# Tuning an antibody against an addiction module antitoxin

Our target was an addiction module antitoxin from Pseudomonadota, possibly just one domain of it. The binder was an antibody Fv, with a heavy chain (HC) and a light chain (LC), each numbered sequentially.

The target sequence: MNEPLLDYDPASALRDPQAIALFMADAFETGDAGYIAKALGVVARAKGMTELAHETGLSREQLYRSFSEKGNPTLKTLLAVMRALGLDMTARVHGAS

The starting design: VH: QVQLVQSGAEVRKPGASVTVSCKTSGYTFTDYDIVWVRQAPGQGLEWMGVINPNSDETYFAQKFKGRVTLTRDTSTSTVFMELSSLRSDDTAIYYCARIVLYIIRGRILVSFDFWGQGTLVTVSS VL: DIVMTQSPLSLPVTPGEAASISCRSSQSLNEFEDYNALDWYLQKPGQSPQLLIYLASKRYTGVPHRFSGSGSGTEFTLKISRVEAEDVGVYYCMQSRRNFTFGQGTKVEIK

Predicted starting complex, target first:
């Protein structure tokens, strides 16, 4: 009858658009593909994996693999996911601050 | 202006239930989680539970598991805390507060940035 | 659960003097580098708690510079450089590393 309680997970509250943008900007600044893929996974789970699969046309299994630390999504997959999350991609000069 | 306005004081007998409301304004209701914290007379603060007003997902402190129900009404931007099977040691001021996130190099940390004014619930025979 | 222990529990202070409140956690609150999941709240008489310090050392908006937080890991300190009458109340530390736990509170009063 008594099930274990889940600890509060603040990542599930990552829903404010500016917070999402800051979170992903930090991830992109690392330049580490695995870390970036994992960070997209955190945002995708907070927004809802089933909804994201619908919007991108990908299976949930494909999304989980793409957003693991060992994931290597295609550029098309990345762009589809970013669009579904309401994120734009841009470029700036490396080392500019 | 962010505001959390709570319902008025309540008096109950042991064994009853009470519901305290927390009406929010000044921000997008579904973008932030709400925590409930209580303070018995002359005592410190203890958290009771958290509600995600977007999904209805809830989290509870072990002490209150099974006695606390958290709900919300998105049309009025209001969260509700119901405490059942009341005991005299449930006499306390009950607060709602907003959970704010801090993003630091991909890490997520939290604080309680805005608090309701508190609701006194008195449980006596 | 992570236990938070404050000292002292009562702190009478002469106006204009410094005050120092310590907070100890049963587990490290270090999240990453020098970022710690520790807040300080002030509850003035008859009022709700208000956020003073977050991330152990950062002042929340509008908080006077006489308030400063320091510490890391398991030991944290809140200092008030020159106590004013409006600083009277109960100060609580809170950890958010795993769920939420408040210290017992430190009541600061003018003597």
């Amino acid at each position: 009858m008594n099930e274990p309680l889940l600890d509060y997970d603040p990542a599930s509250a990552l829903r404010d658009p500016q917070a999402i943008a800051l979170f992903m900007a930090d991830a992109f600044e690392t330049g580490d593909a695995g870390y970036i893929a994992k960070a997209l996974g955190v945002v995708a789970r907070a927004k809802g994996m089933t909804e994201l699969a619908h919007e991108t046309g990908l299976s949930r299994e494909q999304l989980y693999r793409s957003f693991s630390e060992k994931g290597n999504p295609t550029l098309k997959t990345l762009l589809a996911v970013m669009r579904a999350l309401g994120l734009d991609m841009t470029a700036r000069v490396h080392g500019a601050s | 202006q962010v505001q959390l306005v709570q319902s008025g004081a309540e008096v109950r007998k042991p064994g009853a239930s009470v519901t305290v409301s927390c009406k929010t304004s000044g921000y997008t209701f579904t973008d932030y989680d709400i925590v409930w914290v209580r303070q018995a007379p002359g005592q410190g603060l203890e958290w009771m539970g958290v509600i995600n007003p977007n999904s209805d997902e809830t989290y509870f402190a072990q002490k209150f598991k099974g006695r606390v129900t958290l709900t919300r009404d998105t049309s009025t931007s209001t969260v509700f805390m119901e405490l059942s099977s009341l005991r005299s040691d449930d006499t306390a001021i009950y607060y709602c507060a907003r959970i704010v996130l801090y993003i630091i190099r991909g890490r997520i940390l939290v604080s309680f940035d805005f608090w309701g004014q508190g609701t006194l619930v008195t449980v006596s025979s | 659960d992570i236990v938070m222990t404050q000292s002292p529990l009562s702190l009478p202070v002469t106006p204009g003097e410094a005050a120092s409140i310590s907070c100890r956690s049963s587990q490290s609150l270090n999240e990453f580098e020098d970022y710690n999941a520790l807040d300080w709240y002030l509850q003035k008489p008859g009022q709700s708690p208000q956020l003073l310090i977050y991330l152990a050392s950062k002042r929340y908006t509008g908080v006077p510079h006489r308030f400063s937080g320091s510490g890391s890991g398991t030991e944290f300190t809140l200092k008030i450089s020159r106590v004013e009458a409006e600083d009277v109340g109960v100060y609580y530390c809170m950890q958010s590393r795993r769920n939420f736990t408040f210290g017992q509170g430190t009541k600061v009063e003018i003597k």

The site lay near the target's N-terminus: a loop from E3 to D9, a short helix from P10 to A13, a loop carrying R15 and D16, and a helix presenting L22, F23 and D26. At the start, LC CDR3 met D7 and Y8, HC CDR1 and CDR2 gathered around R15, and HC CDR3 lay across the nonpolar side chains of the helices.

Every structure and outcome here came from computation, and no affinity was measured. In each trial a script changed the best design so far, the incumbent, and the variant was compared with it.

## Trial 1: LC R98N and F100I

We began with LC R98N and F100I, and the modelled interaction got far weaker. LC R98 had formed a salt bridge with target D7, while LC F100 had packed against target Y8. Asparagine has no charge and isoleucine no ring, so either loss could have mattered. The variant had no reliable pose from which to read new contacts.

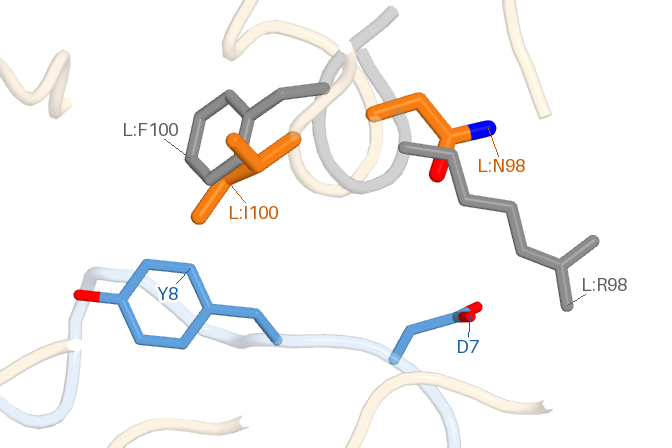
LC R98N and F100I beside target D7 and Y8, with old side chains gray, new ones orange and target residues blue. Throughout, dashed lines are the polar contacts of just the one model drawn; the text follows the consensus of the predictions, so the two can differ.

## Trial 2: HC D31S and N54G, LC N99S

HC D31S, HC N54G and LC N99S together were predicted to be very harmful, leaving the binding mode uncertain. HC D31 had sat against the like-charged target D16, and HC N54 against R15. LC N99 had hydrogen-bonded to D7 and the backbone of Y8, a reach that the shorter serine may have lacked.

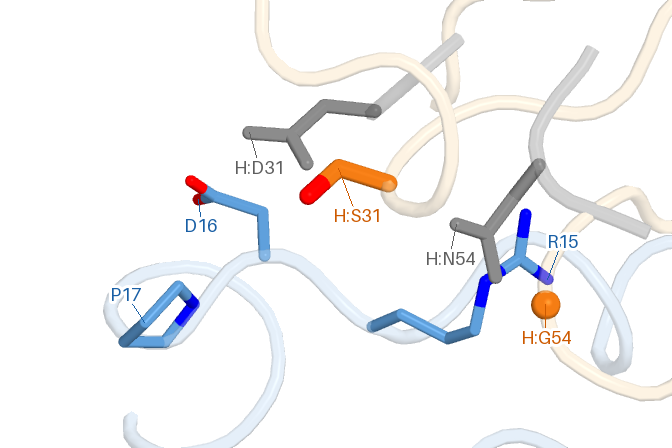
HC D31S and N54G near target R15, D16 and P17.

## Trial 3: HC N54Q and G106S, LC F100Y

With HC N54Q, HC G106S and LC F100Y, the modelled interaction weakened sharply, and no dependable pose emerged. The original residues had contacted target R15, D26 and Y8, respectively. Each replacement was only a little larger, but perhaps one of those spots had no room to spare.

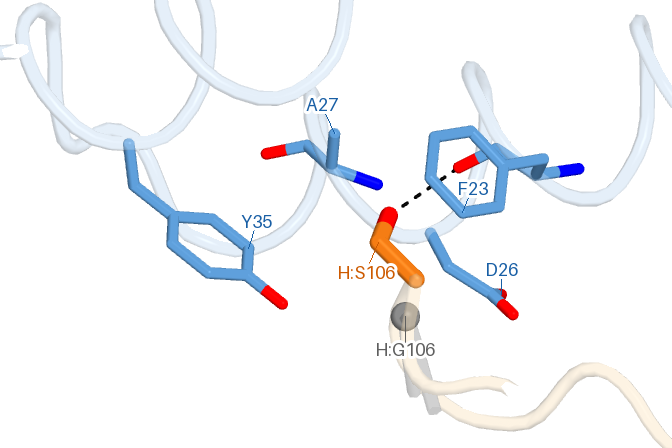
HC G106S with target F23, D26, A27 and Y35.

## Trial 4: HC D31S, L101F and G106S

The combination of HC D31S, L101F and G106S was predicted to be harmful. HC S31 only grazed the target, and HC F101 packed on P10, S12 and A13, where leucine had covered A13 and L14. HC S106 traded glycine's backbone hydrogen bond to D26 for bonds to the backbones of F23 and A27.

Elsewhere, HC Y59 picked up target D9, but HC D33 and N52 lost their salt bridge and hydrogen bond to R15, and HC I103 left L22. The new contacts apparently did not repay those losses.

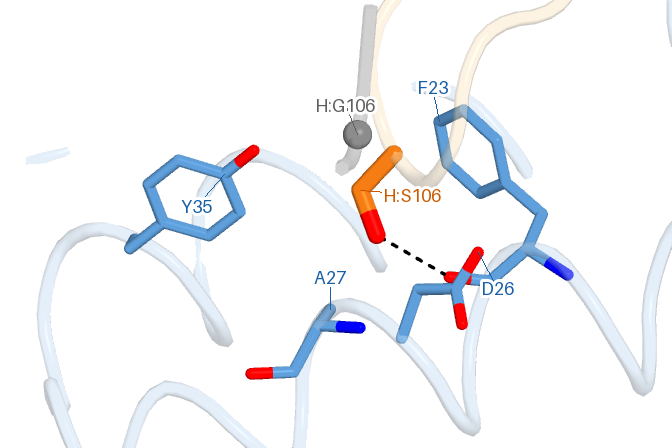
HC G106S among target F23, D26, A27 and Y35.

## Trial 5: HC Y32R and L101Y

Next came HC Y32R and L101Y, which made the modelled interaction much weaker. HC Y32 had only brushed target R15 and D16, whereas HC L101 had packed on A13 and L14. With no trustworthy pose, we could only suspect that arginine was repelled by R15, or that tyrosine was too bulky for leucine's place.

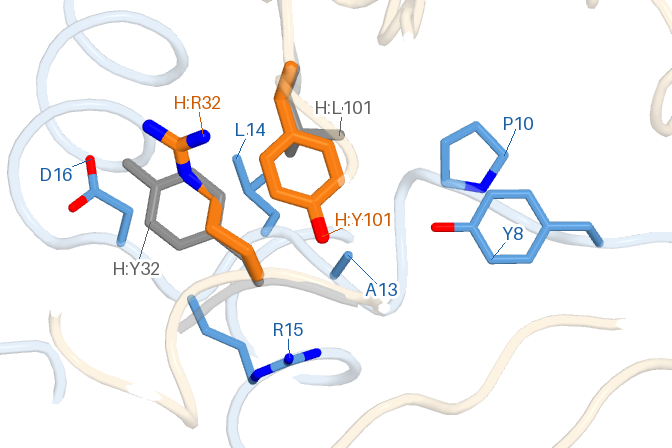
HC Y32R and L101Y, laid onto the earlier design's pose, with target Y8, P10, A13, L14, R15 and D16.

## Trial 6: HC Y32S and I108F

HC Y32S with I108F was predicted to do serious harm, and the antibody could not be placed with confidence. HC I108 had nestled against target P10, A11 and F23. Phenylalanine kept the nonpolar character but may have had the wrong shape, while serine removed the ring beside R15 and D16.

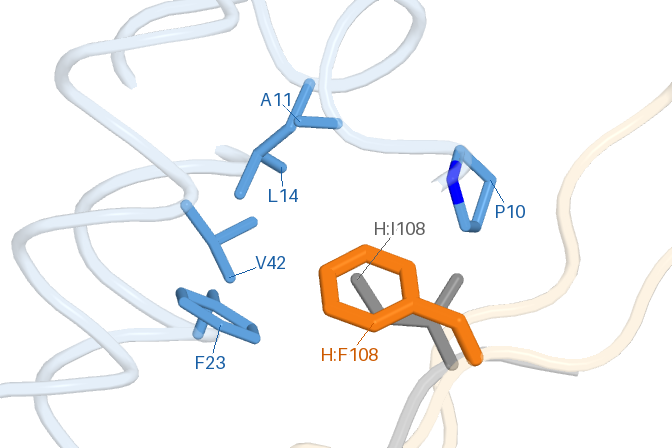
HC I108F with target P10, A11, L14, F23 and V42.

## Trial 7: HC D33F and R105I

After HC D33F and R105I, the modelled interaction was far weaker and the pose unresolved. HC D33 had hydrogen-bonded to target Y8 and formed a salt bridge with R15, and phenylalanine could do neither. HC R105 had bonded to D26 through its backbone, which isoleucine also has. That made D33F the likelier cause, though it was not tested alone.

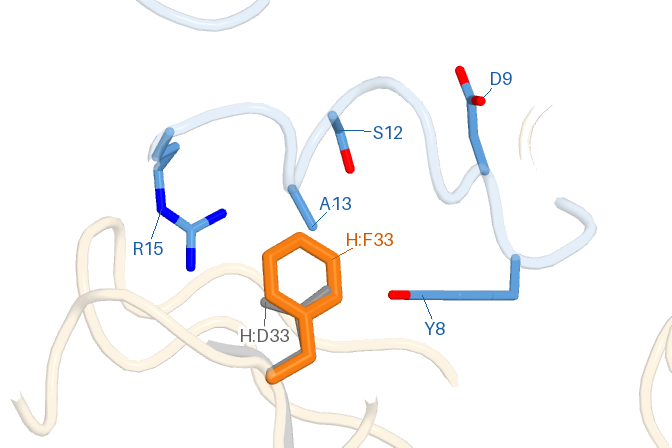
HC D33F, laid onto the earlier design's pose, with target Y8, D9, S12, A13 and R15.

## Trial 8: HC D31S, Y32F and I104V

HC D31S, Y32F and I104V were jointly predicted to be harmful. Serine removed the like-charge pairing with target D16, but kept only glancing contact with it and A13. HC F32 and V104 made no steady contact, where their predecessors had lightly touched R15 and D16, and D26, respectively. Trimming these edges may have cost more than the charge relief returned.

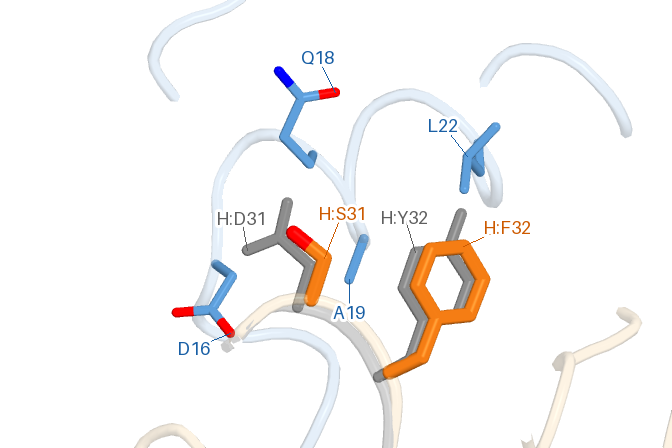
HC D31S and Y32F, with the old binder laid onto the new pose, near target D16, Q18, A19 and L22.

## Trial 9: HC L101I and I108L, LC N99E

The changes HC L101I, HC I108L and LC N99E left the modelled interaction much weaker, without a credible pose. The HC swaps altered the branching of side chains that had fitted against target A13 and L14, and P10, A11 and F23. The LC change put an acid where asparagine had bonded to D7, so repulsion was another plausible cause.

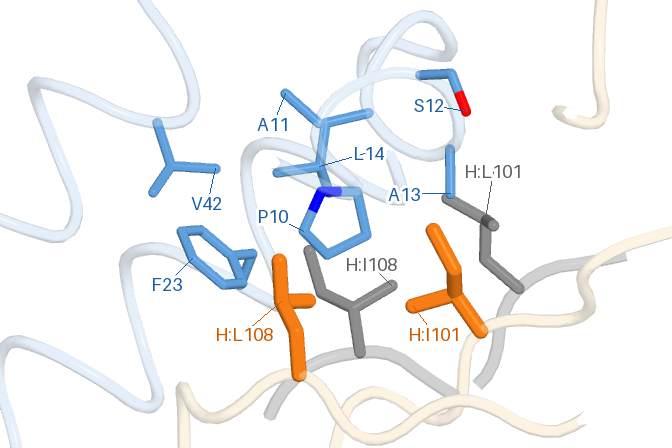
HC L101I and I108L with target P10, A11, S12, A13, L14, F23 and V42.

## Trial 10: HC I99A and I108Y

Pairing HC I99A with I108Y was predicted to be highly harmful. Alanine shortened a side chain that had packed on target Y8, and tyrosine brought a large ring to the spot by P10, A11 and F23. A gap or crowding could have followed, but the pose was too uncertain to tell.

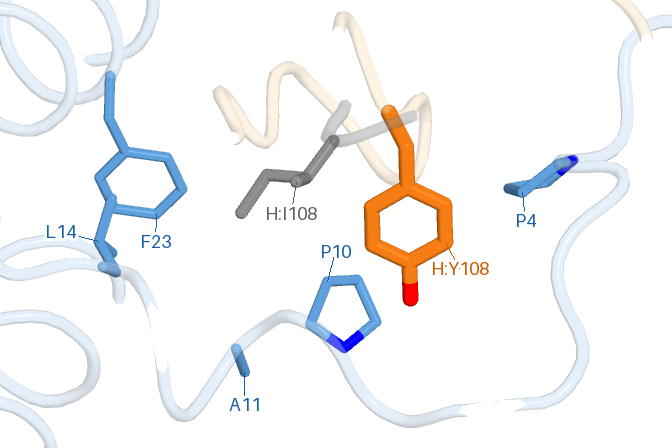
HC I108Y with target P4, P10, A11, L14 and F23.

## Trial 11: HC D56G, E57G and I99V

With HC D56G, E57G and I99V, the modelled interaction got stronger, and this variant became the incumbent. HC positions 56 and 57 made no steady target contact before or after, and valine only skimmed Y8, where isoleucine had packed. Contacts therefore did not explain the gain. Removing acids may have eased longer-range repulsion from a site rich in aspartate, or the glycines may have relaxed CDR2.

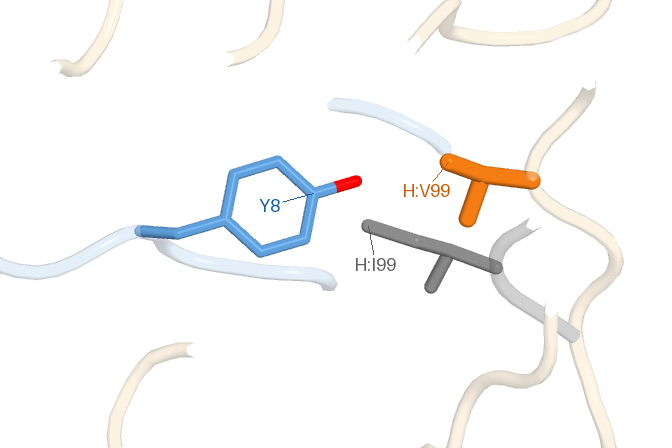
HC I99V beside target Y8.

## Trial 12: HC S111G and LC D34G

HC S111G and LC D34G were predicted to be helpful, and both were carried forward. Neither position had steady contact with the target in either design, but HC V110 now packed on Y8. Glycine next door may have let CDR3 settle closer, and the LC shed a negative charge as well. We could not separate the two effects.

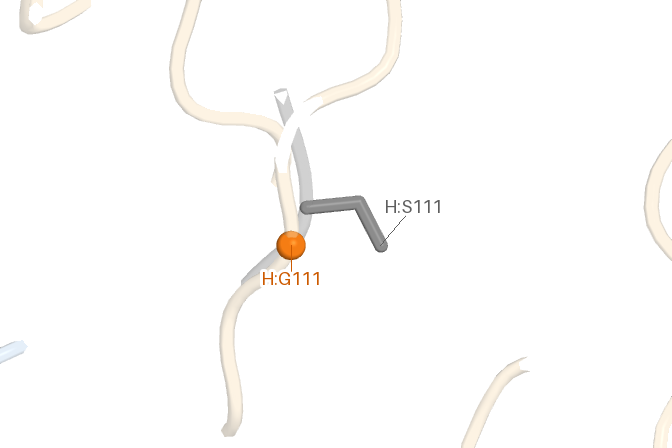
HC S111G, with no target residue close enough to be drawn.

## Trial 13: HC G106Y and LC N99H

Under HC G106Y and LC N99H, the modelled interaction became far weaker. HC Y106 packed on target Y35, K38 and A39, and its backbone bonded to Y35 instead of D26. LC H99 still touched D7 but lost asparagine's hydrogen bonds to D7 and Y8.

HC I108 gained L14, yet HC D31 lost R15, and HC Y32 lost the packing and hydrogen bond it had with D16 in the incumbent. Added nonpolar contact seemed a poor trade for these polar ones.

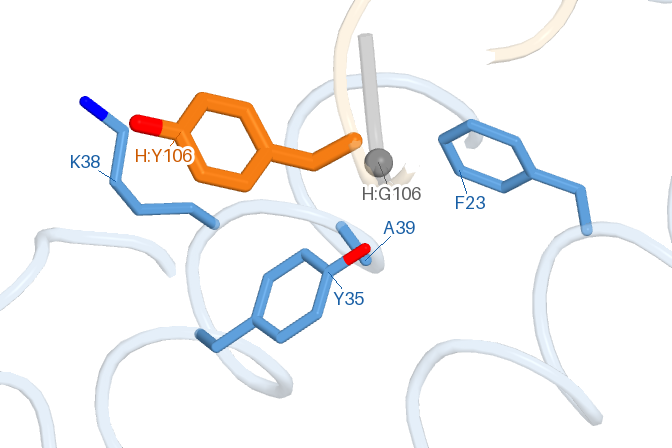
HC G106Y, with the old binder laid onto the new pose, near target F23, Y35, K38 and A39.

## Trial 14: HC T30R and V99I

HC T30R and V99I strengthened the modelled interaction, giving a new incumbent. Restoring isoleucine restored packing on target Y8, although HC V110 lost its own contact there. HC R30 kept threonine's backbone hydrogen bond to R15 and added no new contact. The benefit could have come from the packing, the extra positive charge, or both.

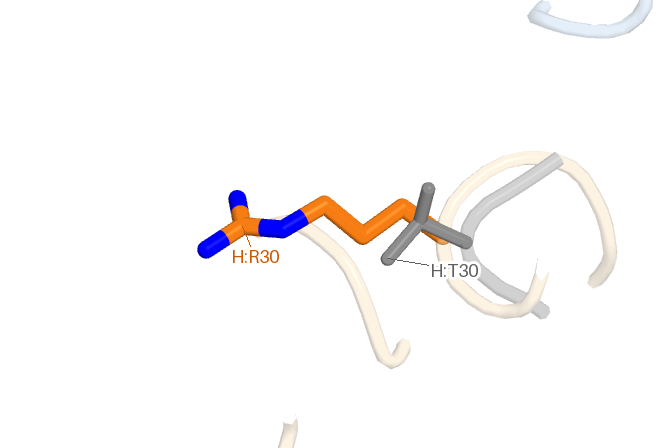
HC T30R, with no target residue near enough to be shown.

## Trial 15: HC D31S and I99V

Together, HC D31S and I99V were predicted to be harmful. HC D31 had packed on target R15 and D16, whereas serine kept only D16, and valine again made just light contact with Y8. The thinner packing may have outweighed any charge relief. This also hinted that trial 11 had owed its gain to the CDR2 changes.

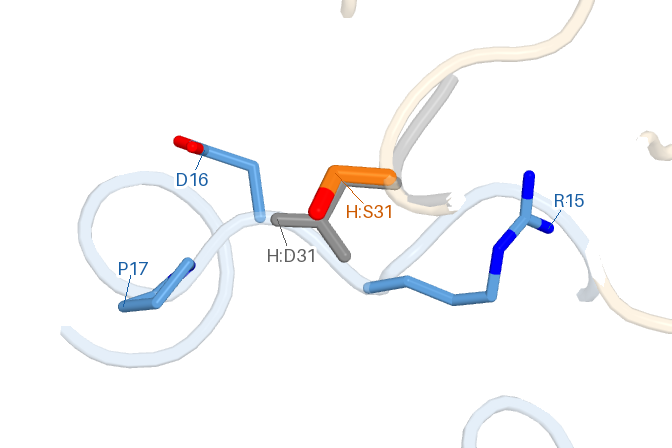
HC D31S near target R15, D16 and P17.

## Trial 16: HC D31G and N52S

With HC D31G and N52S, the modelled interaction weakened greatly, and no reliable pose remained. Glycine removed the side chain lying against target R15 and D16, and serine may have been too short to keep HC N52's hydrogen bond to R15. Both changes plausibly loosened the hold on that arginine.

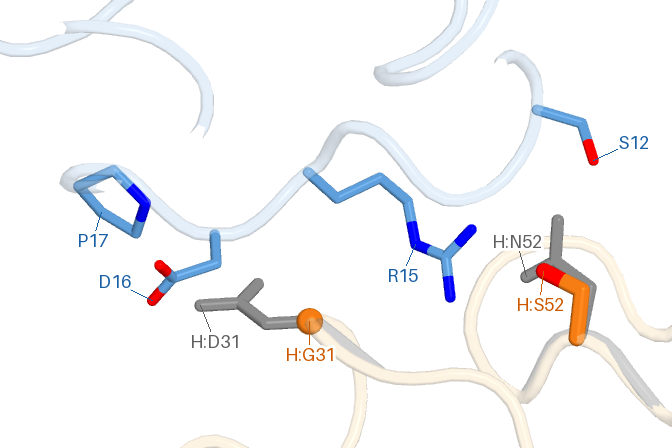
HC D31G and N52S, laid onto the earlier design's pose, with target S12, R15, D16 and P17.

## The overall best and what the target wants

The best design came from trial 14. It carried HC T30R, D56G, E57G and S111G with LC D34G, and its confidently modelled interaction was far stronger than the start's.

The final design: VH: QVQLVQSGAEVRKPGASVTVSCKTSGYTFRDYDIVWVRQAPGQGLEWMGVINPNSGGTYFAQKFKGRVTLTRDTSTSTVFMELSSLRSDDTAIYYCARIVLYIIRGRILVGFDFWGQGTLVTVSS VL: DIVMTQSPLSLPVTPGEAASISCRSSQSLNEFEGYNALDWYLQKPGQSPQLLIYLASKRYTGVPHRFSGSGSGTEFTLKISRVEAEDVGVYYCMQSRRNFTFGQGTKVEIK

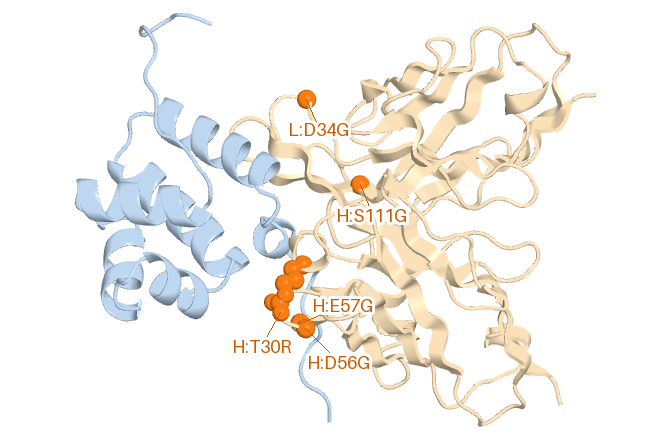
The whole final complex, with the target pale blue, the binder pale orange and side chains that differ from the start as orange spheres.

So what did the predictions favor? Around target D7 and Y8, they favored a positive charge at LC R98, a hydrogen-bonding amide at LC N99, and packing from LC F100 and HC V50, Y59 and I99. Around R15 and D16, they favored the acid of HC D33, the amides of HC N52 and N54, and the hydrogen-bonding ring of HC Y32. HC D31 stayed despite its like-charged neighbor, since no variant replacing it came out ahead.

Across the helices, they favored aliphatic side chains at HC L101, I103, I108 and V110, with glycine at HC 106 offering its backbone to D26. They disfavored variants that put rings at HC 101, 106 or 108, or disturbed the polar contacts to D7 and R15.

Because the changes came in groups, these remained inferences about individual positions. Overall, the predictions favored preserving the contacting side chains and making the surrounding loops less acidic and richer in glycine.